Side-chain replacements in a nanobody against phosphomethylpyrimidine kinase

An isoleucine that follows a pair of glycines in a surface loop marks the site considered here, on phosphomethylpyrimidine kinase from a candidate division WOR-3 bacterium. Nothing below was measured: the structures and the effects on binding are a prediction model's guesses, presumably sensible ones.

Target sequence: MEVFMSESDAVIQKLNQAVQLIESCAELVLLVPEVRTNIVFALPDASTPADVAAVDGRITVVNNRPKAAGPVRFGASDHLARFVLELRRFAPAVRSAVNFRWNERIRKVVEKWAGQHGFRIGIIDRSREPKELLGKDRMSVPWKVEQVLQSTGGIVPEVVSETSGWGKEPMFILLGPEPVVVAQRLVDIARIYHQSA

Starting nanobody: QVQLVESGGGLVQAGGSLRLSCAASGSDFSEYDPGWYRQAPGKQRELVAAISVKRAILYADSVKGRFTISRDNAKNTVYLQMNSLKPGDTAVYYCNLAYYSDVGVTQYWGQGTQVTVSS

Predicted starting complex, target first:
Amino acid sequence: MEVFMSESDAVIQKLNQAVQLIESCAELVLLVPEVRTNIVFALPDASTPADVAAVDGRITVVNNRPKAAGPVRFGASDHLARFVLELRRFAPAVRSAVNFRWNERIRKVVEKWAGQHGFRIGIIDRSREPKELLGKDRMSVPWKVEQVLQSTGGIVPEVVSETSGWGKEPMFILLGPEPVVVAQRLVDIARIYHQSA
Amino acid sequence: QVQLVESGGGLVQAGGSLRLSCAASGSDFSEYDPGWYRQAPGKQRELVAAISVKRAILYADSVKGRFTISRDNAKNTVYLQMNSLKPGDTAVYYCNLAYYSDVGVTQYWGQGTQVTVSS
């Protein structure tokens, strides 16, 4: 029997599945950044953040487990959603992203993991951000995407490392076509990190 | 399998023009993100221009205003119009298709075509 589901319903269903995967992974506690984790999934023809689903209130830590602070809904992310939307101009198949904590120990795990999979790591060095963009977060997204593409020779990578922002938490961002893909990669990184502890 | 054939390279004097073509076969071109890369002797391969399935365009700073990338999905072909050529544009030019999937990003490469710009 064929059941026609709206694209919006399919986006919400898939993002809920990815959130459940993240919440089931206790090892992720050490990878949740101070600003929290979010995971986004854009409609196929998304053009604004209202077309991008995310976790309302992001994902935090409760009782030593990752926990969504609210429901999955459209319009629940601004900066990460805009980042995906800008990347999609160059690689429309990329529809999902998830952010996680950056530190030197996590970086070593990510670099080894990426190397083992033949994955590219894009680089955003915020110390090179033009002064006229400081304090204008929406205007910085095109610049960040340009930095990523320059660092990879024009390819949207599977993972991005963002560092060197004064007063701003450094971050990893996983990128992929669907939220279960990026969520599973985050789980894999978390389990490798936990084993190396 | 995806196959890419470049054409249009050659020897040209500085200030001149060339038009590179890259014909793709073995897959639906409309699902791929084509680009042109170049590699001069002793240097790393660098992006020259890319155009997405939605026609978003990225140029290297060194070629902005001189080169134009375009795609013709009906002909499975990507083009690079190169104007105001400089000796520093001398390189082997490679056509590339990028495919984004759940297993990562796969790139398919042509054999390359030589562009030589004499002073």

Numbering is sequential along each chain and follows no antibody scheme. At the start, the binder's CDR3 residues Tyr100, Val105 and Gln107 gather around that isoleucine, target Ile155. CDR2 lies along target Arg88 to Pro92 and reaches Leu149, while the binder's framework residues Tyr37 and Leu47 meet target Gly153. Each candidate is made from and compared with the baseline, the best design so far.

Q107W, in CDR3, is strongly disfavored by the calculation. Gln107 hydrogen-bonds to target Arg120 and rests against Ile155, whereas with tryptophan the model finds no reliable placement for the nanobody. The indole lacks glutamine's acceptor oxygen and may be too bulky here.

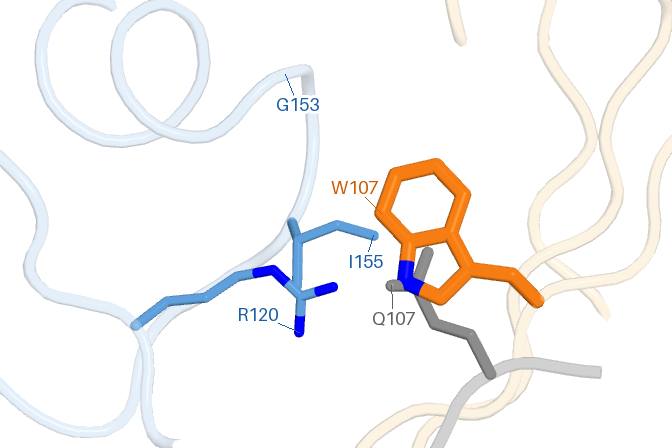
Q107W, with the old side chain in gray, the new one in orange, and target Arg120, Gly153 and Ile155 in blue. Each close-up shows one of several predicted models, with close polar atoms joined by dashes; the text follows the consensus of the predictions, so the two can differ.

The calculation also strongly disfavors V105Y in the same loop. Val105 touches target Ile155 and hydrogen-bonds through its backbone to Arg120 and Glu158. Tyrosine keeps only the Ile155 contact, and the bonds from binder Asp102 to target Arg185 and from binder Gln107 to Arg120 disappear. New contacts with target Glu146 and Gln150 do not compensate, perhaps because the large ring displaces CDR3.

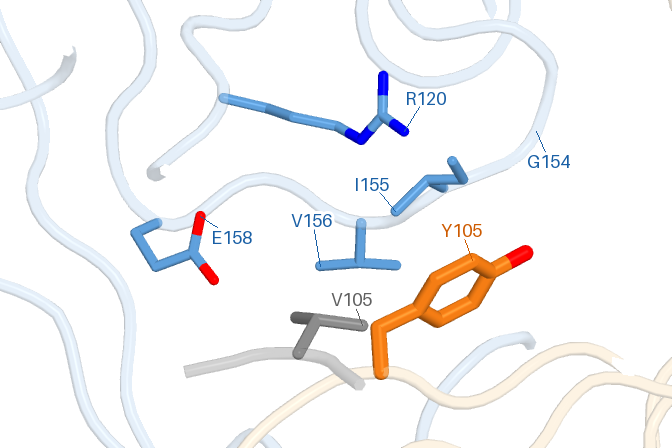
V105Y beside target Arg120, Ile155 and Glu158.

L58M/V105Y is heavily disfavored as well. The candidate exchanges CDR2's Leu58, which leans on target Leu149, for a more flexible methionine, and it yields no trustworthy complex. Since the tyrosine is damaging alone, methionine's share is unknown.

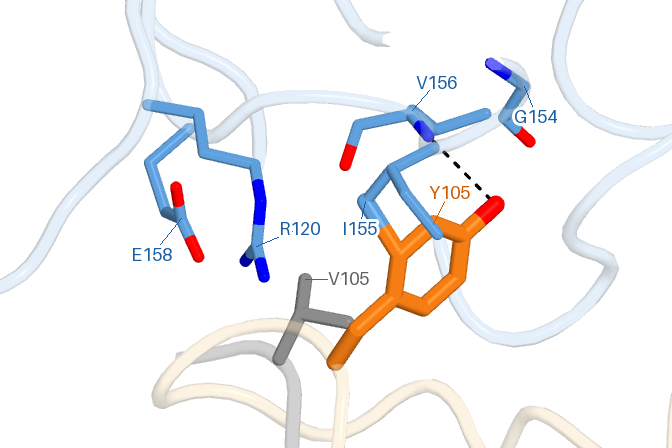
The V105Y replacement of L58M/V105Y, with target Arg120, Ile155 and Glu158.

K54Q, in CDR2, is disfavored. Lys54 sits near the like charge of target Arg88, so a neutral residue might seem helpful, but it also lies against target Pro92. Glutamine only grazes this patch, binder Val53 loses its own Pro92 contact, and CDR3 loses backbone bonds to target Arg185 and Glu158. The packing may be worth more than the repulsion costs.

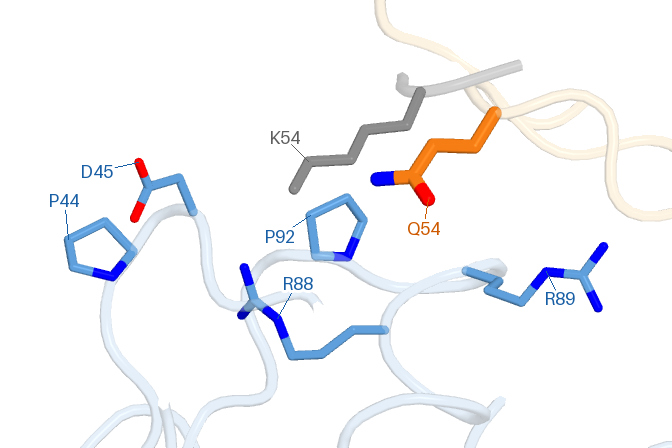
K54Q near target Arg88, Arg89 and Pro92.

The calculation comes down hard against L58S/D102N. Serine takes away the hydrocarbon that meets target Leu149, and asparagine removes the charge of a CDR3 residue whose backbone bonds to target Arg185. No dependable pose emerges, and the two effects cannot be separated.

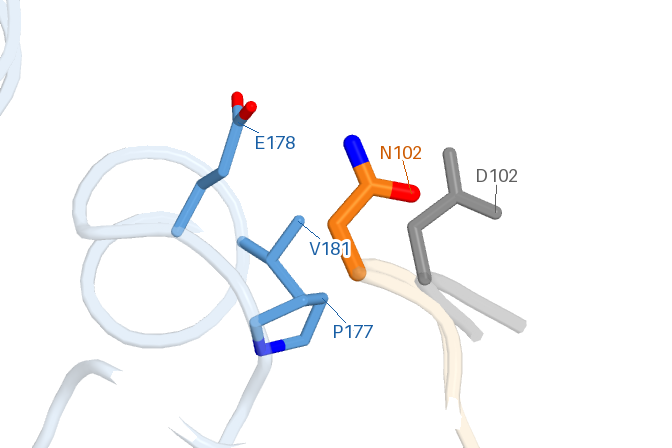
D102N, laid onto the baseline's pose, with target Pro177, Glu178 and Val181.

V105Y/Q107Y is strongly disfavored. Both original residues touch target Ile155 and bond to Arg120, and with tyrosines in their place the model cannot settle the complex. Crowding in CDR3 is plausible, although V105Y alone could account for the result.

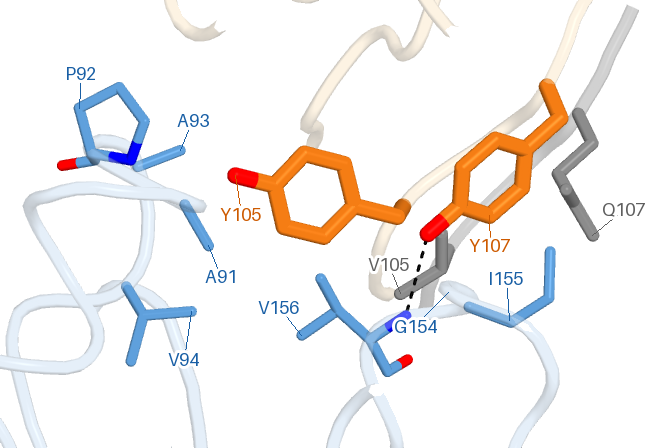
V105Y/Q107Y with target Ala91 to Val94 and Gly154 to Val156.

Y100E, also in CDR3, is disfavored by a wide margin. Tyr100 lies across target Ala91, Ile155 and Val156 and hydrogen-bonds to the Val156 backbone. The glutamate candidate has no credible pose, probably because a charged carboxylate is a poor substitute for a ring among nonpolar groups.

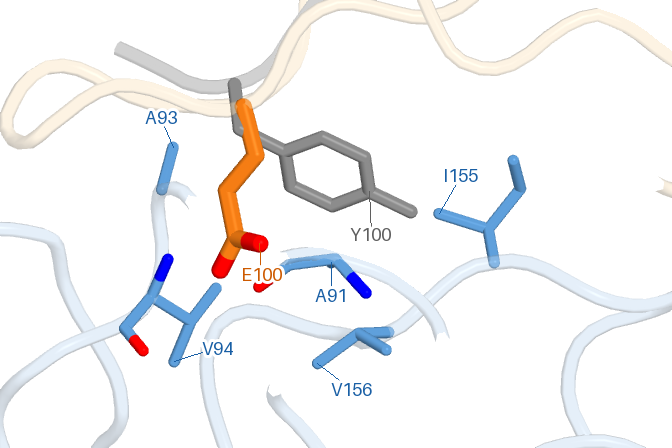
Y100E, laid onto the baseline's pose, with target Ala91, Ile155 and Val156.

A98V is favored by the calculation and becomes the baseline. Ala98, near the start of CDR3, hardly reaches target Ile155, while valine's extra methyl groups settle against it, apparently filling a small hydrophobic gap. Binder Lys64 also gains a salt bridge to target Glu146. The gain comes even though Tyr100 leaves Ile155 and CDR3 gives up backbone bonds to target Arg185 and Glu158.

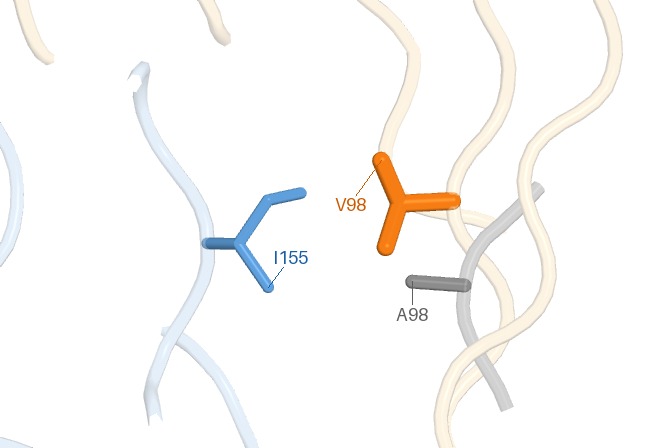
A98V next to target Ile155.

Against this baseline, V103A is disfavored. Neither valine nor alanine at this CDR3 position makes a lasting contact with the target, so the contacts do not explain the result.

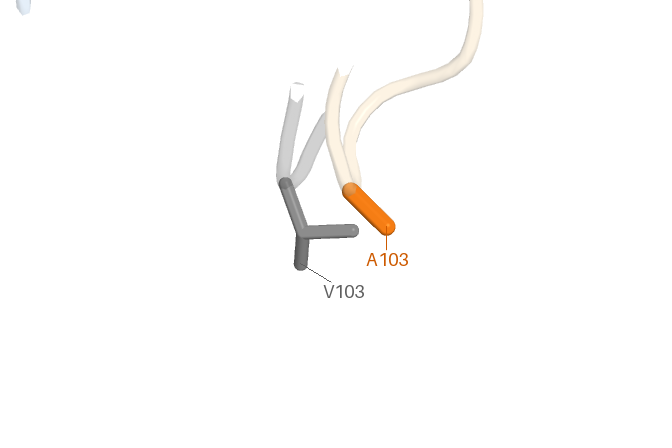
V103A, with no target residue close enough to draw.

The calculation strongly disfavors L58Y/V105A. Tyr58 keeps the contact with target Leu149 and adds Glu146, but Ala105 scarcely reaches target Ile155. Lost hydrophobic packing in CDR3 is a likely cost, and the ring in CDR2 may be another.

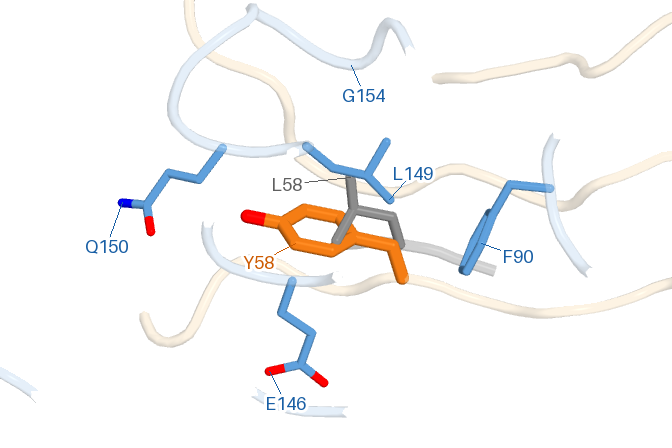
The L58Y replacement among target Phe90, Glu146, Leu149 and Gln150.

D102V is neither favored nor disfavored, so the baseline stands. Asp102 now only brushes target Pro177, and valine makes fuller contact with it. Extra packing there seems insufficient by itself.

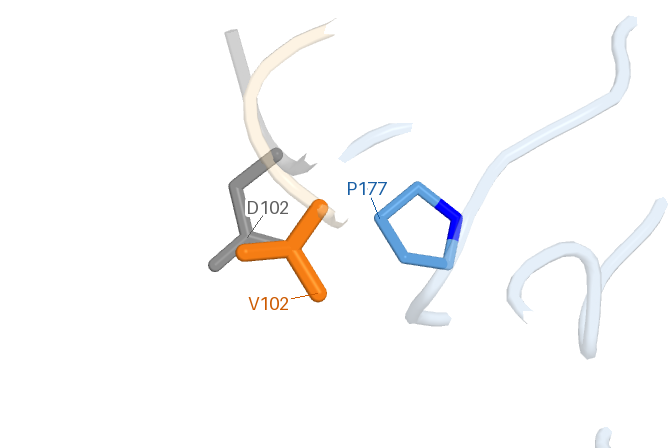
D102V beside target Pro177.

L58F is disfavored by the calculation. Where leucine meets target Leu149, phenylalanine also spreads onto Glu146 and Gln150 of the same helix. A wider footprint need not be a better one, and the ring may cover polar groups without offering them a hydrogen bond.

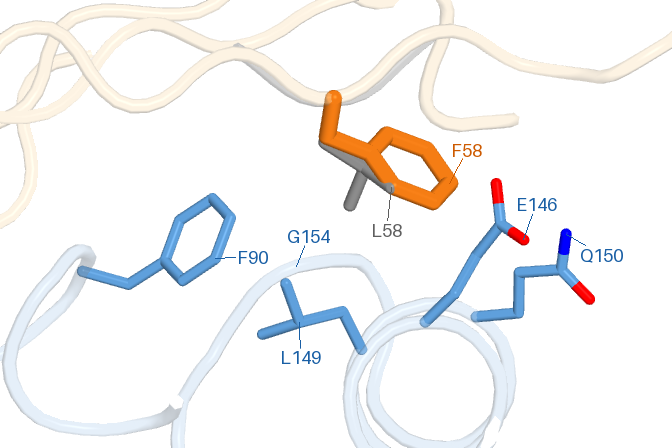
L58F with target Glu146, Leu149 and Gln150.

D102N on its own is strongly disfavored. Asparagine makes fuller contact with target Pro177 than aspartate does, but the salt bridge from binder Lys64 to target Glu146 is lost. That may reflect a shift of the whole nanobody, since the local contact does not explain so large a drop.

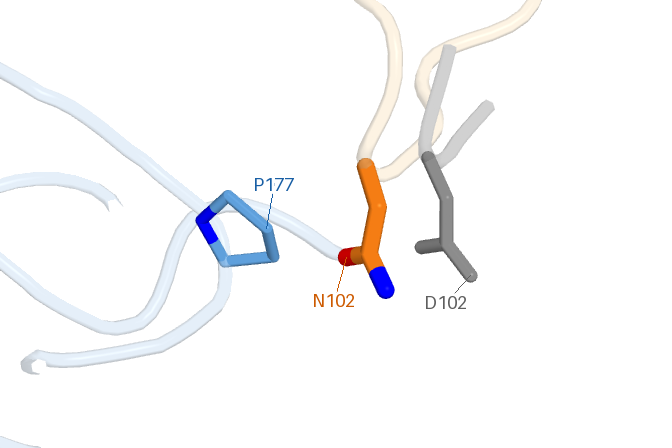
D102N beside target Pro177.

The calculation heavily disfavors the CDR2 pair L58G/Y59I. In the baseline, Leu58 rests on target Leu149 and the Tyr59 backbone bonds to target Gln150, but the candidate cannot be placed with confidence. Glycine removes a side chain and may loosen the strand, though either replacement could be responsible.

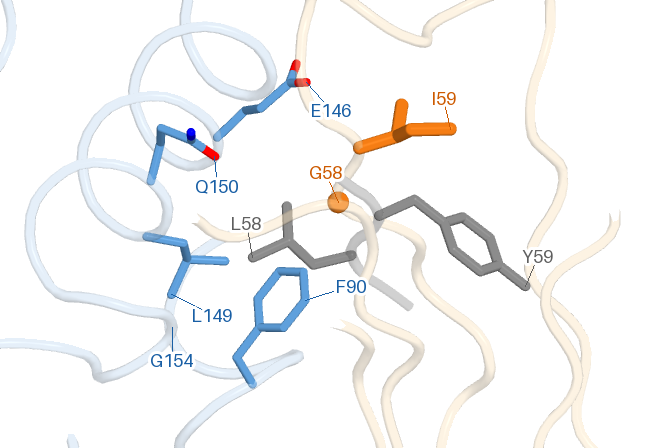
L58G/Y59I with target Glu146, Leu149 and Gln150.

D102T/V103A is favored, and both replacements enter the baseline. Thr102 sits against target Pro177, which aspartate only brushed, Ala103 makes no steady contact, and binder Leu58 gains contact with target Gln150. Because V103A alone is disfavored, the benefit probably comes from threonine or from the pairing. Valine and asparagine reach Pro177 too, so that contact cannot be the whole reason.

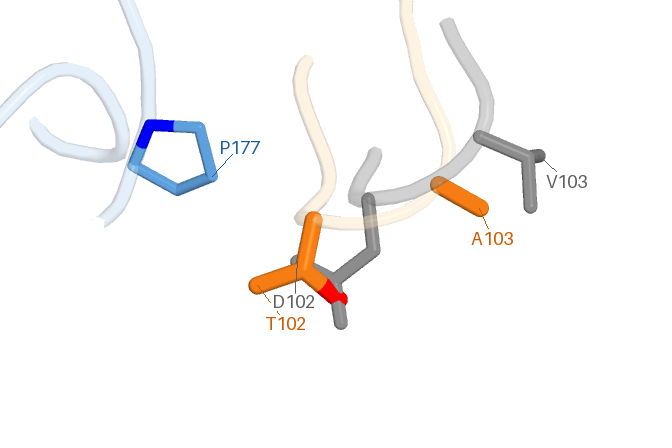
D102T/V103A with target Pro177.

The calculation favors D33N, in CDR1, and it is carried forward. Asp33 makes only glancing contact with target Phe90, whereas asparagine hydrogen-bonds to that residue's backbone. The likely reason is that an amide can donate a hydrogen to a backbone carbonyl, which a carboxylate of similar size cannot.

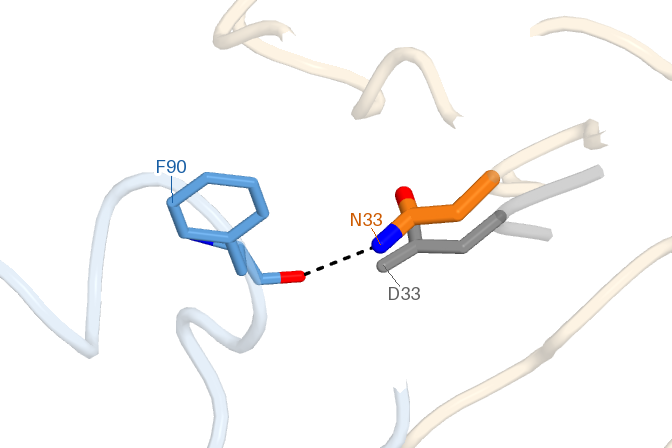
D33N next to target Phe90.

Y100L is strongly disfavored. Leucine keeps the contact with target Ala91 but loses both the packing and the hydrogen bond at Val156. Binder Gln107 also leaves target Ile155, and a new bond from binder Asp61 to target Gln150 does not make up the difference. Taken with Y100E, this suggests that the position needs tyrosine's reach, ring or hydroxyl, and that hydrophobicity alone is not enough.

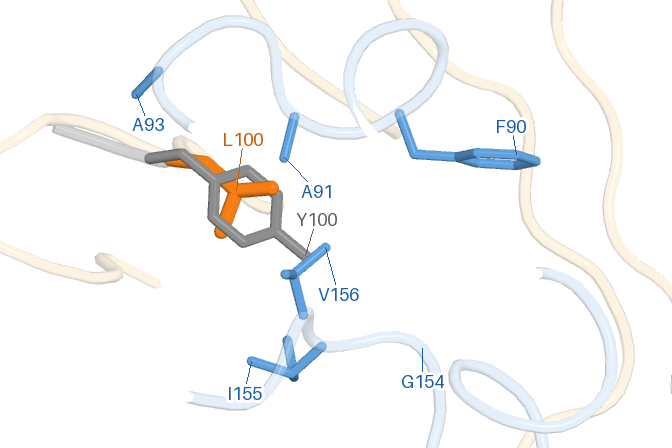
Y100L among target Ala91, Ile155 and Val156.

The calculation is about indifferent to I57Y/T102R, which is not adopted. In CDR2, isoleucine and tyrosine alike merely skim target Phe90, and in CDR3 arginine has less contact with target Pro177 than threonine has. Binder Asp61 gains a bond to target Gln150 while binder Lys54 leaves target Pro92. The replacements may each matter little, or they may cancel.

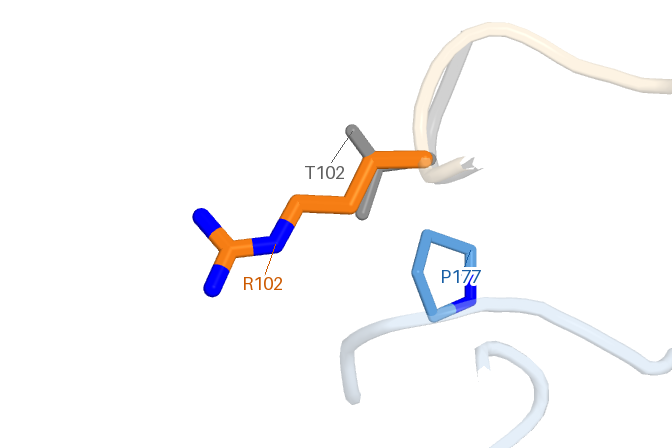
The T102R replacement beside target Pro177.

The best design overall carries D33N/A98V/D102T/V103A. The calculation strongly favors it over the start and models its interface with confidence.

Final nanobody: QVQLVESGGGLVQAGGSLRLSCAASGSDFSEYNPGWYRQAPGKQRELVAAISVKRAILYADSVKGRFTISRDNAKNTVYLQMNSLKPGDTAVYYCNLVYYSTAGVTQYWGQGTQVTVSS

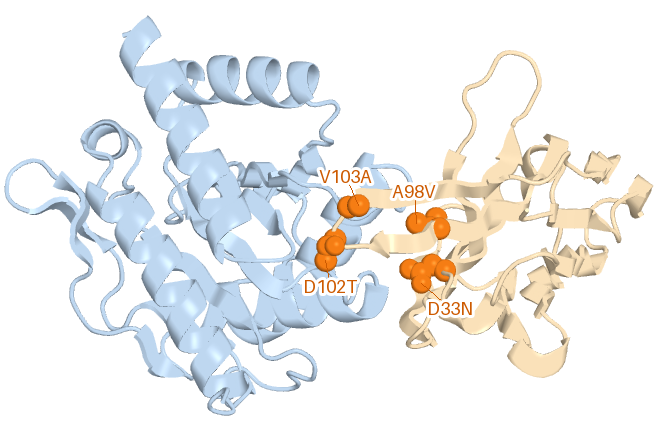
The final complex, with the target in pale blue, the binder in pale orange and the side chains that differ from the start as orange spheres.

Against this target, the predictions favor compact hydrophobic side chains around Ile155, supplied by binder Val98 and Val105, with Gln107 alongside. They favor tyrosine at binder position 100, spanning target Ala91 and Val156 and bonding to the latter's backbone. Other target backbone groups are met by polar side chains: binder Asn33 at Phe90, and the unvaried Ser52 at Arg89 and Tyr37 at Gly153. On the target helix bearing Glu146 and Leu149, leucine is the best residue tried at binder position 58, with binder Lys64 supplying a salt bridge. Near target Pro177, binder Thr102 is favored in company with Ala103.

The predictions argue against aromatic rings at binder positions 58, 105 and 107, glutamate or leucine at 100, asparagine at 102 and glutamine at 54. What they reward here is modest change that closes a gap or adds a backbone hydrogen bond without adding much bulk.